Side-chain swaps in a minibinder against an S1 RNA-binding domain protein

The target is an S1 RNA-binding domain-containing protein from Bacillaceae: MPKIGDIIEAKVVKLLPSGAILSAGDSYDYFLPIKEAGTGYVKRMEDVVSEGETIKARITRSKKHKGKLSFQLSLALLDAEVYKKEVFDSQMKAFLKSSDEIQKQVRQNRERKQSGRKHRPMK

The starting design is a minibinder of 89 residues: GTEEAEKIVEDLEELKEEVKELEGDDLKLLKKQLIGFLNLFMKPVNEIIKLYEELYISRKIFEKLAEYYKDKRKKVKKHIKKIIKEFSN

Co-folded model of the target and the binder:
Amino acid sequence: MPKIGDIIEAKVVKLLPSGAILSAGDSYDYFLPIKEAGTGYVKRMEDVVSEGETIKARITRSKKHKGKLSFQLSLALLDAEVYKKEVFDSQMKAFLKSSDEIQKQVRQNRERKQSGRKHRPMK
Amino acid sequence: GTEEAEKIVEDLEELKEEVKELEGDDLKLLKKQLIGFLNLFMKPVNEIIKLYEELYISRKIFEKLAEYYKDKRKKVKKHIKKIIKEFSN
Repeated sequence: MPKIGDIIEAKVVKLLPSGAILSAGDSYDYFLPIKEAGTGYVKRMEDVVSEGETIKARITRSKKHKGKLSFQLSLALLDAEVYKKEVFDSQMKAFLKSSDEIQKQVRQNRERKQSGRKHRPMK
Repeated sequence: GTEEAEKIVEDLEELKEEVKELEGDDLKLLKKQLIGFLNLFMKPVNEIIKLYEELYISRKIFEKLAEYYKDKRKKVKKHIKKIIKEFSN
């Protein structure tokens, strides 16, 4: 029996404007809400998953109605670990700036050595 | 599946080997920085490949991430190739 907190492997069966219906090959219903399909704004479910695709998702809630269990899923935790674009963009910007500064230092040091040889004291 | 992202890693490794070929004691800091950033770049690319292969992220999310890193690799490669050309003589 699936439990809250479990990571399950499930196939995307149907895309809806509100989320996706998944099947794990068992008797339970699984739903991935669009709000749980990523760490950022998701405009449409077809932008993040495809029908027939198998993915891993975490069970966040269960509901029981007239004896039938259904489960809600989330991808948000996995996306948070992967989707570090802002951090990478900052690291790349810092790298490019630092790289240019170091290149300038090398050029200046090479020019200073050549100029120093030409400008040696004549005494 | 993952061939496009694996190519990104291969290109970064090749670029790292090119940086290692730079000669000059005055280039030591520059080489360390370039190699360090190339290693830093490879980590998230390798991680998204692994997460996709283990089914933790969808194909569509993986493809978006791979395209993002492909674009960044193009810019980094141009930058580093210019450095190699200037300082390899």

The site has two parts. A helical stretch of the target presents Phe88, Met92, Phe95, Ile102 and Val106 to the binder's second and third helices. The loop joining those helices meets target residues 46 to 56, which end in a strand.

All structures and changes in binding here come from computation, not experiment. Each mutant is made from the template, the best design so far, and compared with it. Residues belong to the binder unless marked as the target's.

1. Gln33Asn + Leu55Lys is predicted to bind better and becomes the template. The shorter Asn33, in the second helix, keeps the hydrogen bond to target Ser98 but leaves target Ser99. In the loop, Lys55 packs less widely than leucine while preserving the backbone bond to target Lys56. These contacts do not explain the gain.

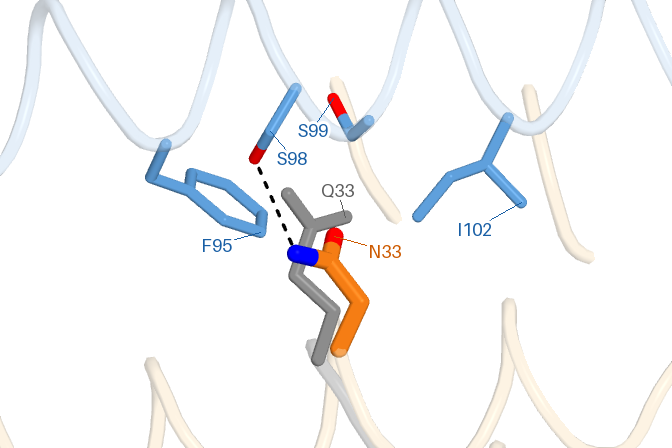
Gln33Asn beside target Phe95, Ser98, Ser99 and Ile102, with the old side chain gray, the new one orange and target residues blue. The close-ups each come from a single predicted structure, whose polar contacts are dashed; the description keeps to bonds found in a majority of the models.

2. Asp26Glu + Lys72Tyr leaves predicted binding about the same, and the template stands. Either acid at position 26 pairs with target Arg110. In the third helix, Tyr72 lies against target Phe88 and Met92 as lysine does, trading a salt bridge to target Asp89 for a hydrogen bond.

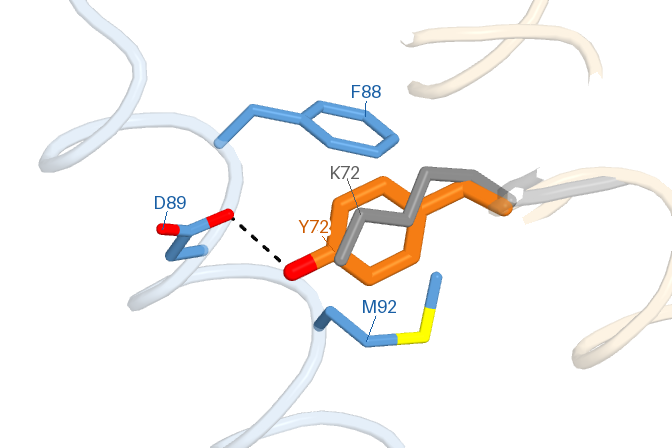
Lys72Tyr with target Phe88, Asp89 and Met92.

3. For Ile57Phe + Lys81Gln, the predicted effect is positive, and both swaps are kept. Loop residue Ile57 grazes target Tyr83, whereas Phe57 brushes target Ile55 and Leu77. Position 81 has no lasting contact before or after, so the source of the improvement is unclear.

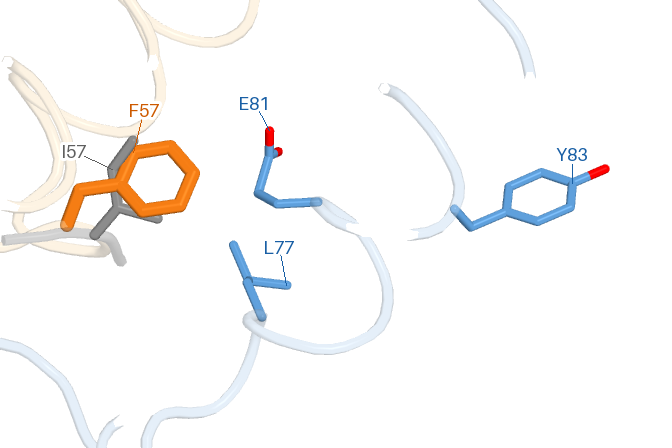
Ile57Phe near target Leu77, Glu81 and Tyr83.

4. With Met42Ile + Pro44Ser, predicted binding is stronger, giving a new template. Position 42 stays off the interface, and Ser44 touches target Phe88 more lightly than proline does, while Leu65 gains contact with target Lys85. Removing a proline may steady the second helix, although neither swap is tested alone.

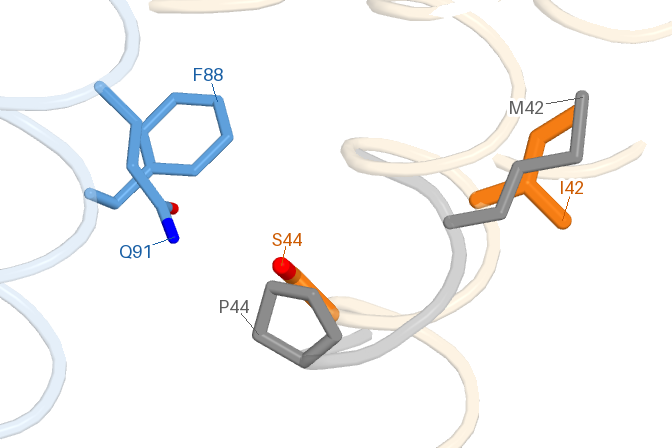
Pro44Ser and Met42Ile with target Phe88 and Gln91.

5. Glu53Lys + Phe57Ile is predicted to bind better and is carried forward. Phe57, by now resting on target Leu77, Ala80 and Lys84, gives way to an isoleucine that only skims the first two. Position 53 holds no steady contact with either charge. Tyr68 gains a hydrogen bond to the backbone of target Asp89, so the benefit may be indirect.

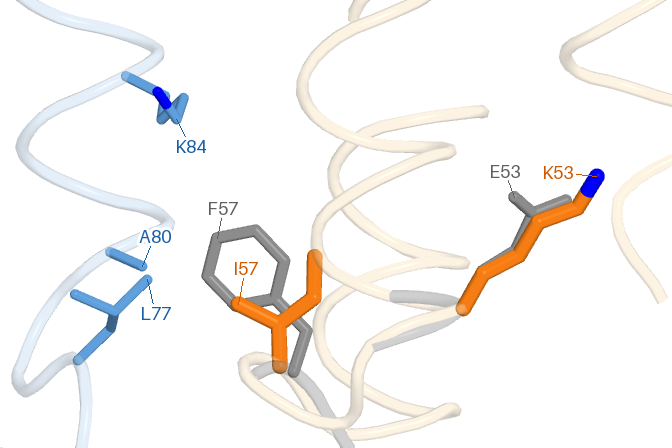
Phe57Ile and Glu53Lys with target Leu77, Ala80 and Lys84.

6. Ser44Pro + Tyr56Lys has a strongly negative predicted effect and is discarded. Tyr56 nestles against target Lys56, Ala76 and Leu77, but its replacement hardly reaches even the target lysine, whose charge it shares. The salt bridge from Glu47 to target Lys84 also disappears. Losing the ring probably matters, and proline in the helix may add to the cost.

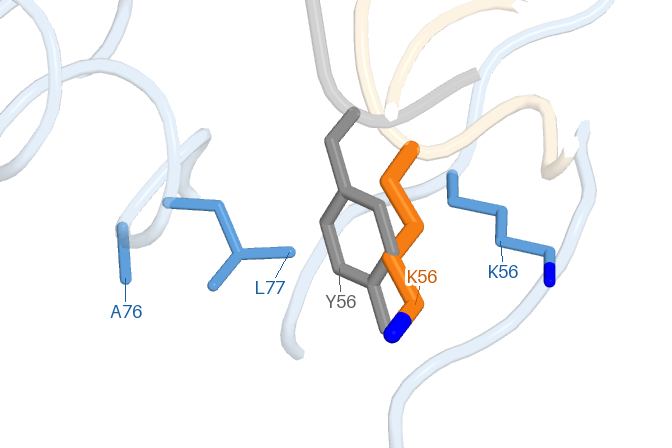
Tyr56Lys beside target Lys56, Ala76 and Leu77.

7. Asn33Gln + Lys55Leu weakens predicted binding, so the template is unchanged. Gln33 hydrogen-bonds to the backbone of target Phe95 instead of to target Ser98, and Leu55 adds packing against target Glu9 and Thr54. This reversal agrees with mutant 1: the Asn33 and Lys55 pair is favored despite touching less of the target.

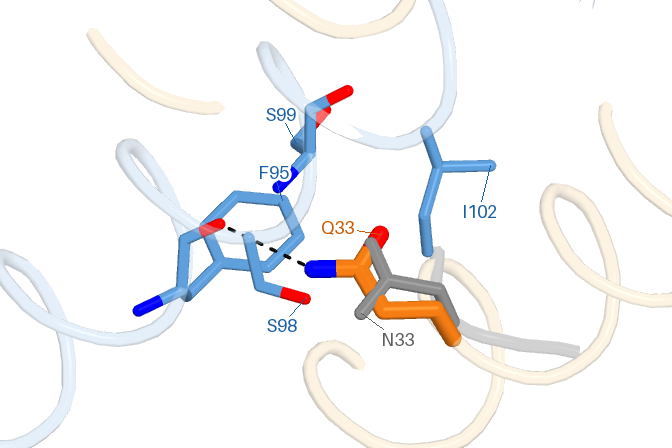
Asn33Gln among target Phe95, Ser98, Ser99 and Ile102.

8. Ser58Lys + Arg59Asn is predicted to bind far worse and is dropped. Where the loop enters the third helix, Ser58 hydrogen-bonds to the backbone of target Val48 and touches target Val49, while Arg59 makes a backbone hydrogen bond with target Glu53. Neither replacement keeps a stable contact. A long lysine plausibly cannot fit where the small hydroxyl sits.

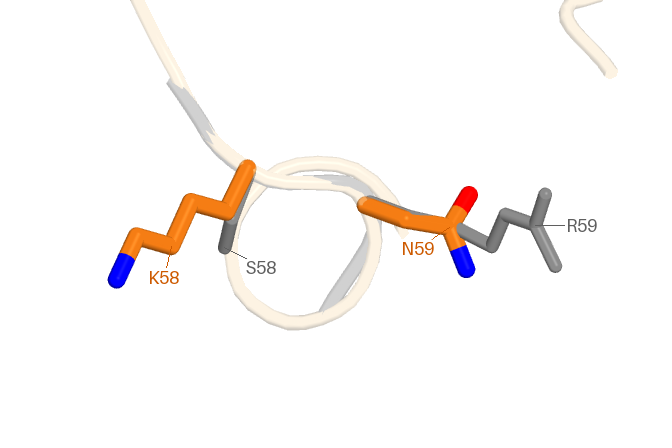
Ser58Lys and Arg59Asn, with the old binder overlaid on the new pose and no target residue near enough to draw.

9. With Phe37Pro + Glu54Asp, predicted binding is much weaker, and neither swap is kept. Phe37 spans target Phe88, Met92 and Phe95, whereas proline reaches only the last. Asp54 retains the backbone bond to target Lys56. Proline is thus the likelier cause, since it removes hydrophobic surface and may distort the second helix.

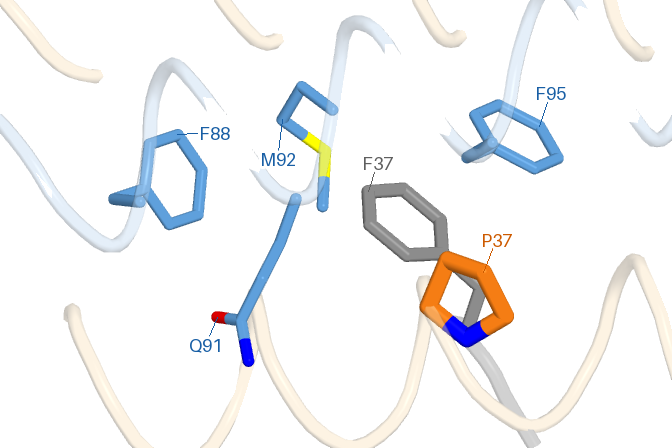
Phe37Pro facing target Phe88, Gln91, Met92 and Phe95.

10. The predicted effect of Ser44Ala + Gln81Lys is neutral, so the template stays. Ser44 rests against target Phe88 in this template, and alanine makes only glancing contact. Position 81 again does not engage the target. Neither the serine hydroxyl nor the glutamine appears essential.

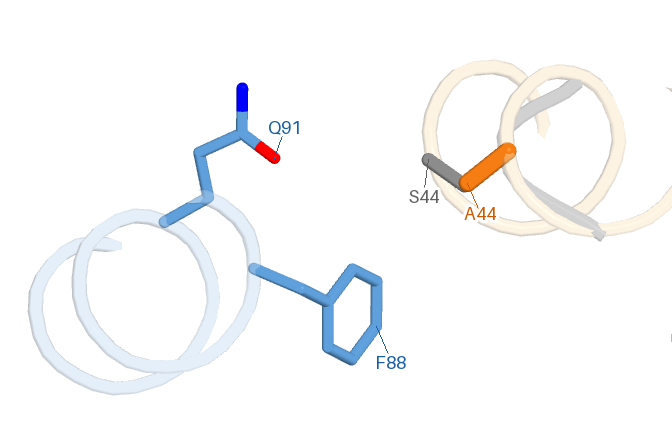
Ser44Ala near target Phe88 and Gln91.

11. Leu29Ala + Lys72Val is predicted to bind about as well as the template and is not adopted. Ala29 gives up most of the contact with target Ile102. Val72 still meets target Phe88 and Met92 but cannot form the salt bridge to target Asp89, which suggests that this charge pair is dispensable.

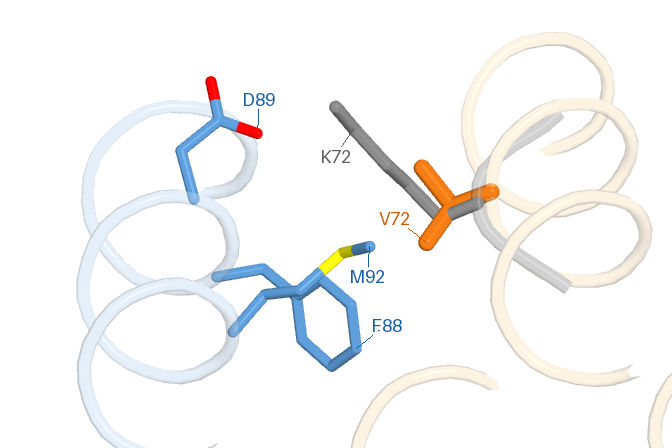
Lys72Val with target Phe88, Asp89 and Met92.

12. Asp26Glu + Asn33Ser makes little difference to predicted binding, and the template is retained. Glu26 preserves the salt bridge to target Arg110, with which Phe87 gains a backbone hydrogen bond. Ser33 loses the bond to target Ser98 and scarcely reaches target Phe95 and Ile102, losses that seem either minor or compensated.

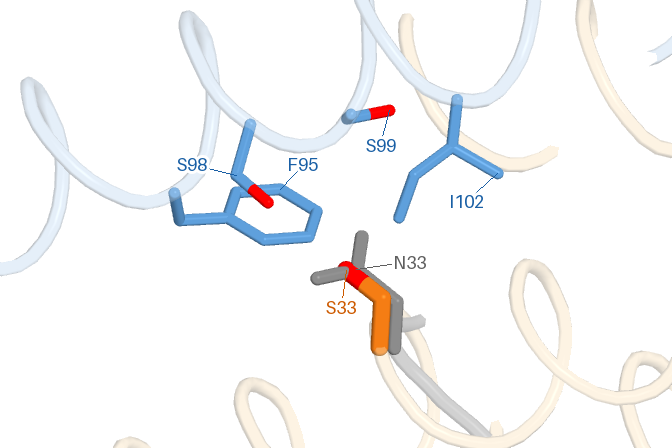
Asn33Ser beside target Phe95, Ser98, Ser99 and Ile102.

13. For Lys55Leu + Tyr56Gly, the predicted effect is large and negative, and the mutant is set aside. Glycine has no side chain to cover target Ala76 and Leu77. Residue 55 shifts from target Ile55 to target Leu77 and loses its backbone bond to target Lys56. Because Leu55 keeps that bond in mutant 7, the flexible glycine is the main suspect.

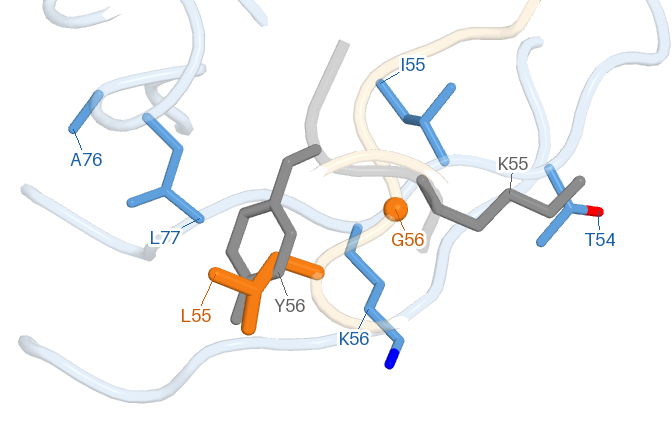
Tyr56Gly and Lys55Leu with target Thr54, Ile55, Lys56, Ala76 and Leu77.

14. Leu29Phe + Leu30Tyr is predicted to bind worse and goes no further. Both rings touch target Ile102, as the leucines do, and Tyr30 adds hydrogen bonds to target Ser99 and contact with target Gln103. Meanwhile Ile83 loses its hold on that glutamine. The added bulk may disturb how the two binder helices share this surface.

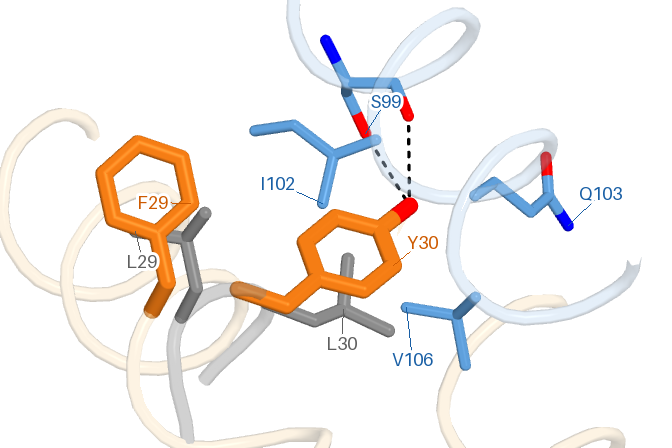
Leu30Tyr and Leu29Phe along target Ser99, Ile102, Gln103 and Val106.

15. Lys60Gln + Lys72Tyr makes predicted binding far weaker, leaving the template in place. Gln60 keeps the packing against target Asp47, Val48 and Val49 and even adds hydrogen bonds, though Tyr56 parts from target Leu77. Tyr72 behaves as in the neutral mutant 2, which points to position 60. Its positive charge may be needed near target Glu46 and Asp47.

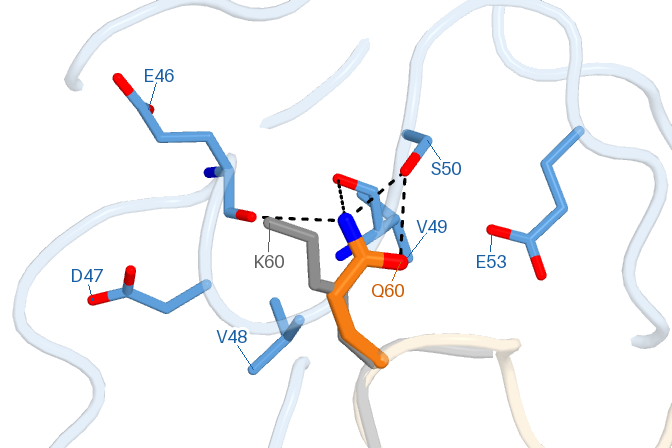
Lys60Gln with target Glu46, Asp47, Val48, Val49, Ser50 and Glu53.

16. Tyr56Asp + Ser58Arg is predicted to bind much worse and is not kept. Asp56 forms a salt bridge with target Lys56, and Arg58 forms one with target Asp79. Gone are the tyrosine's packing, the serine's bond to target Val48 and the backbone bond between Lys55 and target Lys56. The new charge pairs apparently cannot replace a closely fitted loop.

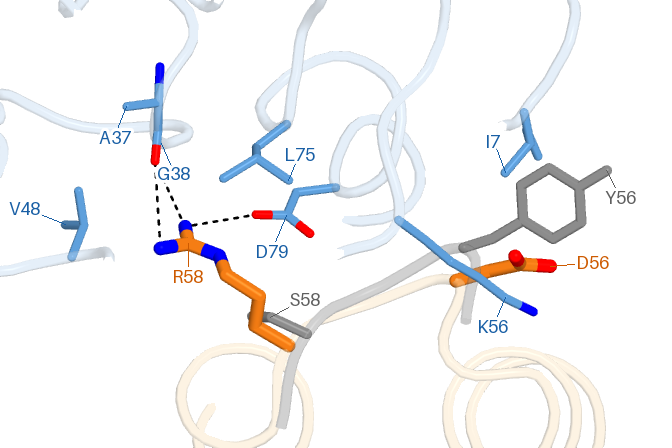
Ser58Arg and Tyr56Asp amid target residues including Val48, Lys56, Leu75 and Asp79.

The best design overall is mutant 5: GTEEAEKIVEDLEELKEEVKELEGDDLKLLKKNLIGFLNLFIKSVNEIIKLYKEKYISRKIFEKLAEYYKDKRKKVKKHIQKIIKEFSN

It carries Gln33Asn + Met42Ile + Pro44Ser + Glu53Lys + Leu55Lys + Lys81Gln, with position 57 back at isoleucine. It is predicted to bind far better than the starting design, and its interface is modelled with confidence.

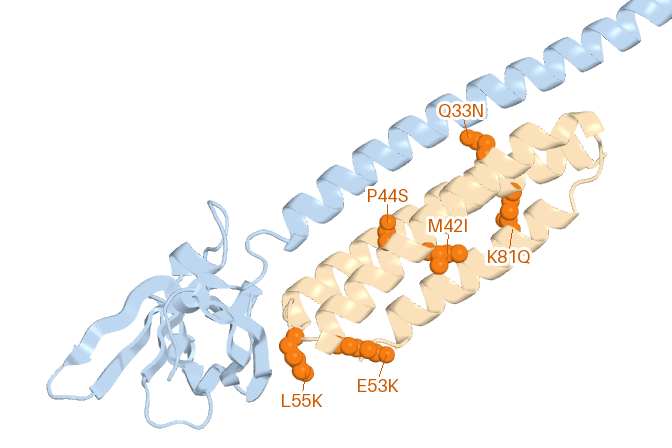
The final complex, with the target pale blue, the binder pale orange and side chains that differ from the start as orange spheres.

Against this target, the predictions favor a loop that hydrogen-bonds through its backbone to the target strand, with an aromatic Tyr56, a small polar Ser58, and Arg59 and a positive Lys60 just beyond. Every mutant that alters one of these fares far worse in the predictions, although each carries two swaps. Along the target's helical stretch, they favor a large hydrophobic residue such as Phe37, and leucines over a pair of aromatic rings at positions 29 and 30. Asn33 together with Lys55 is preferred to glutamine with leucine.

There appears to be room for either acid at position 26, serine or alanine at 44, and lysine, tyrosine or valine at 72. The changes to avoid are proline within the second helix, loss of the ring at 56, long basic side chains at 58 and loss of the charge at 60, even when the replacement brings new hydrogen bonds or salt bridges.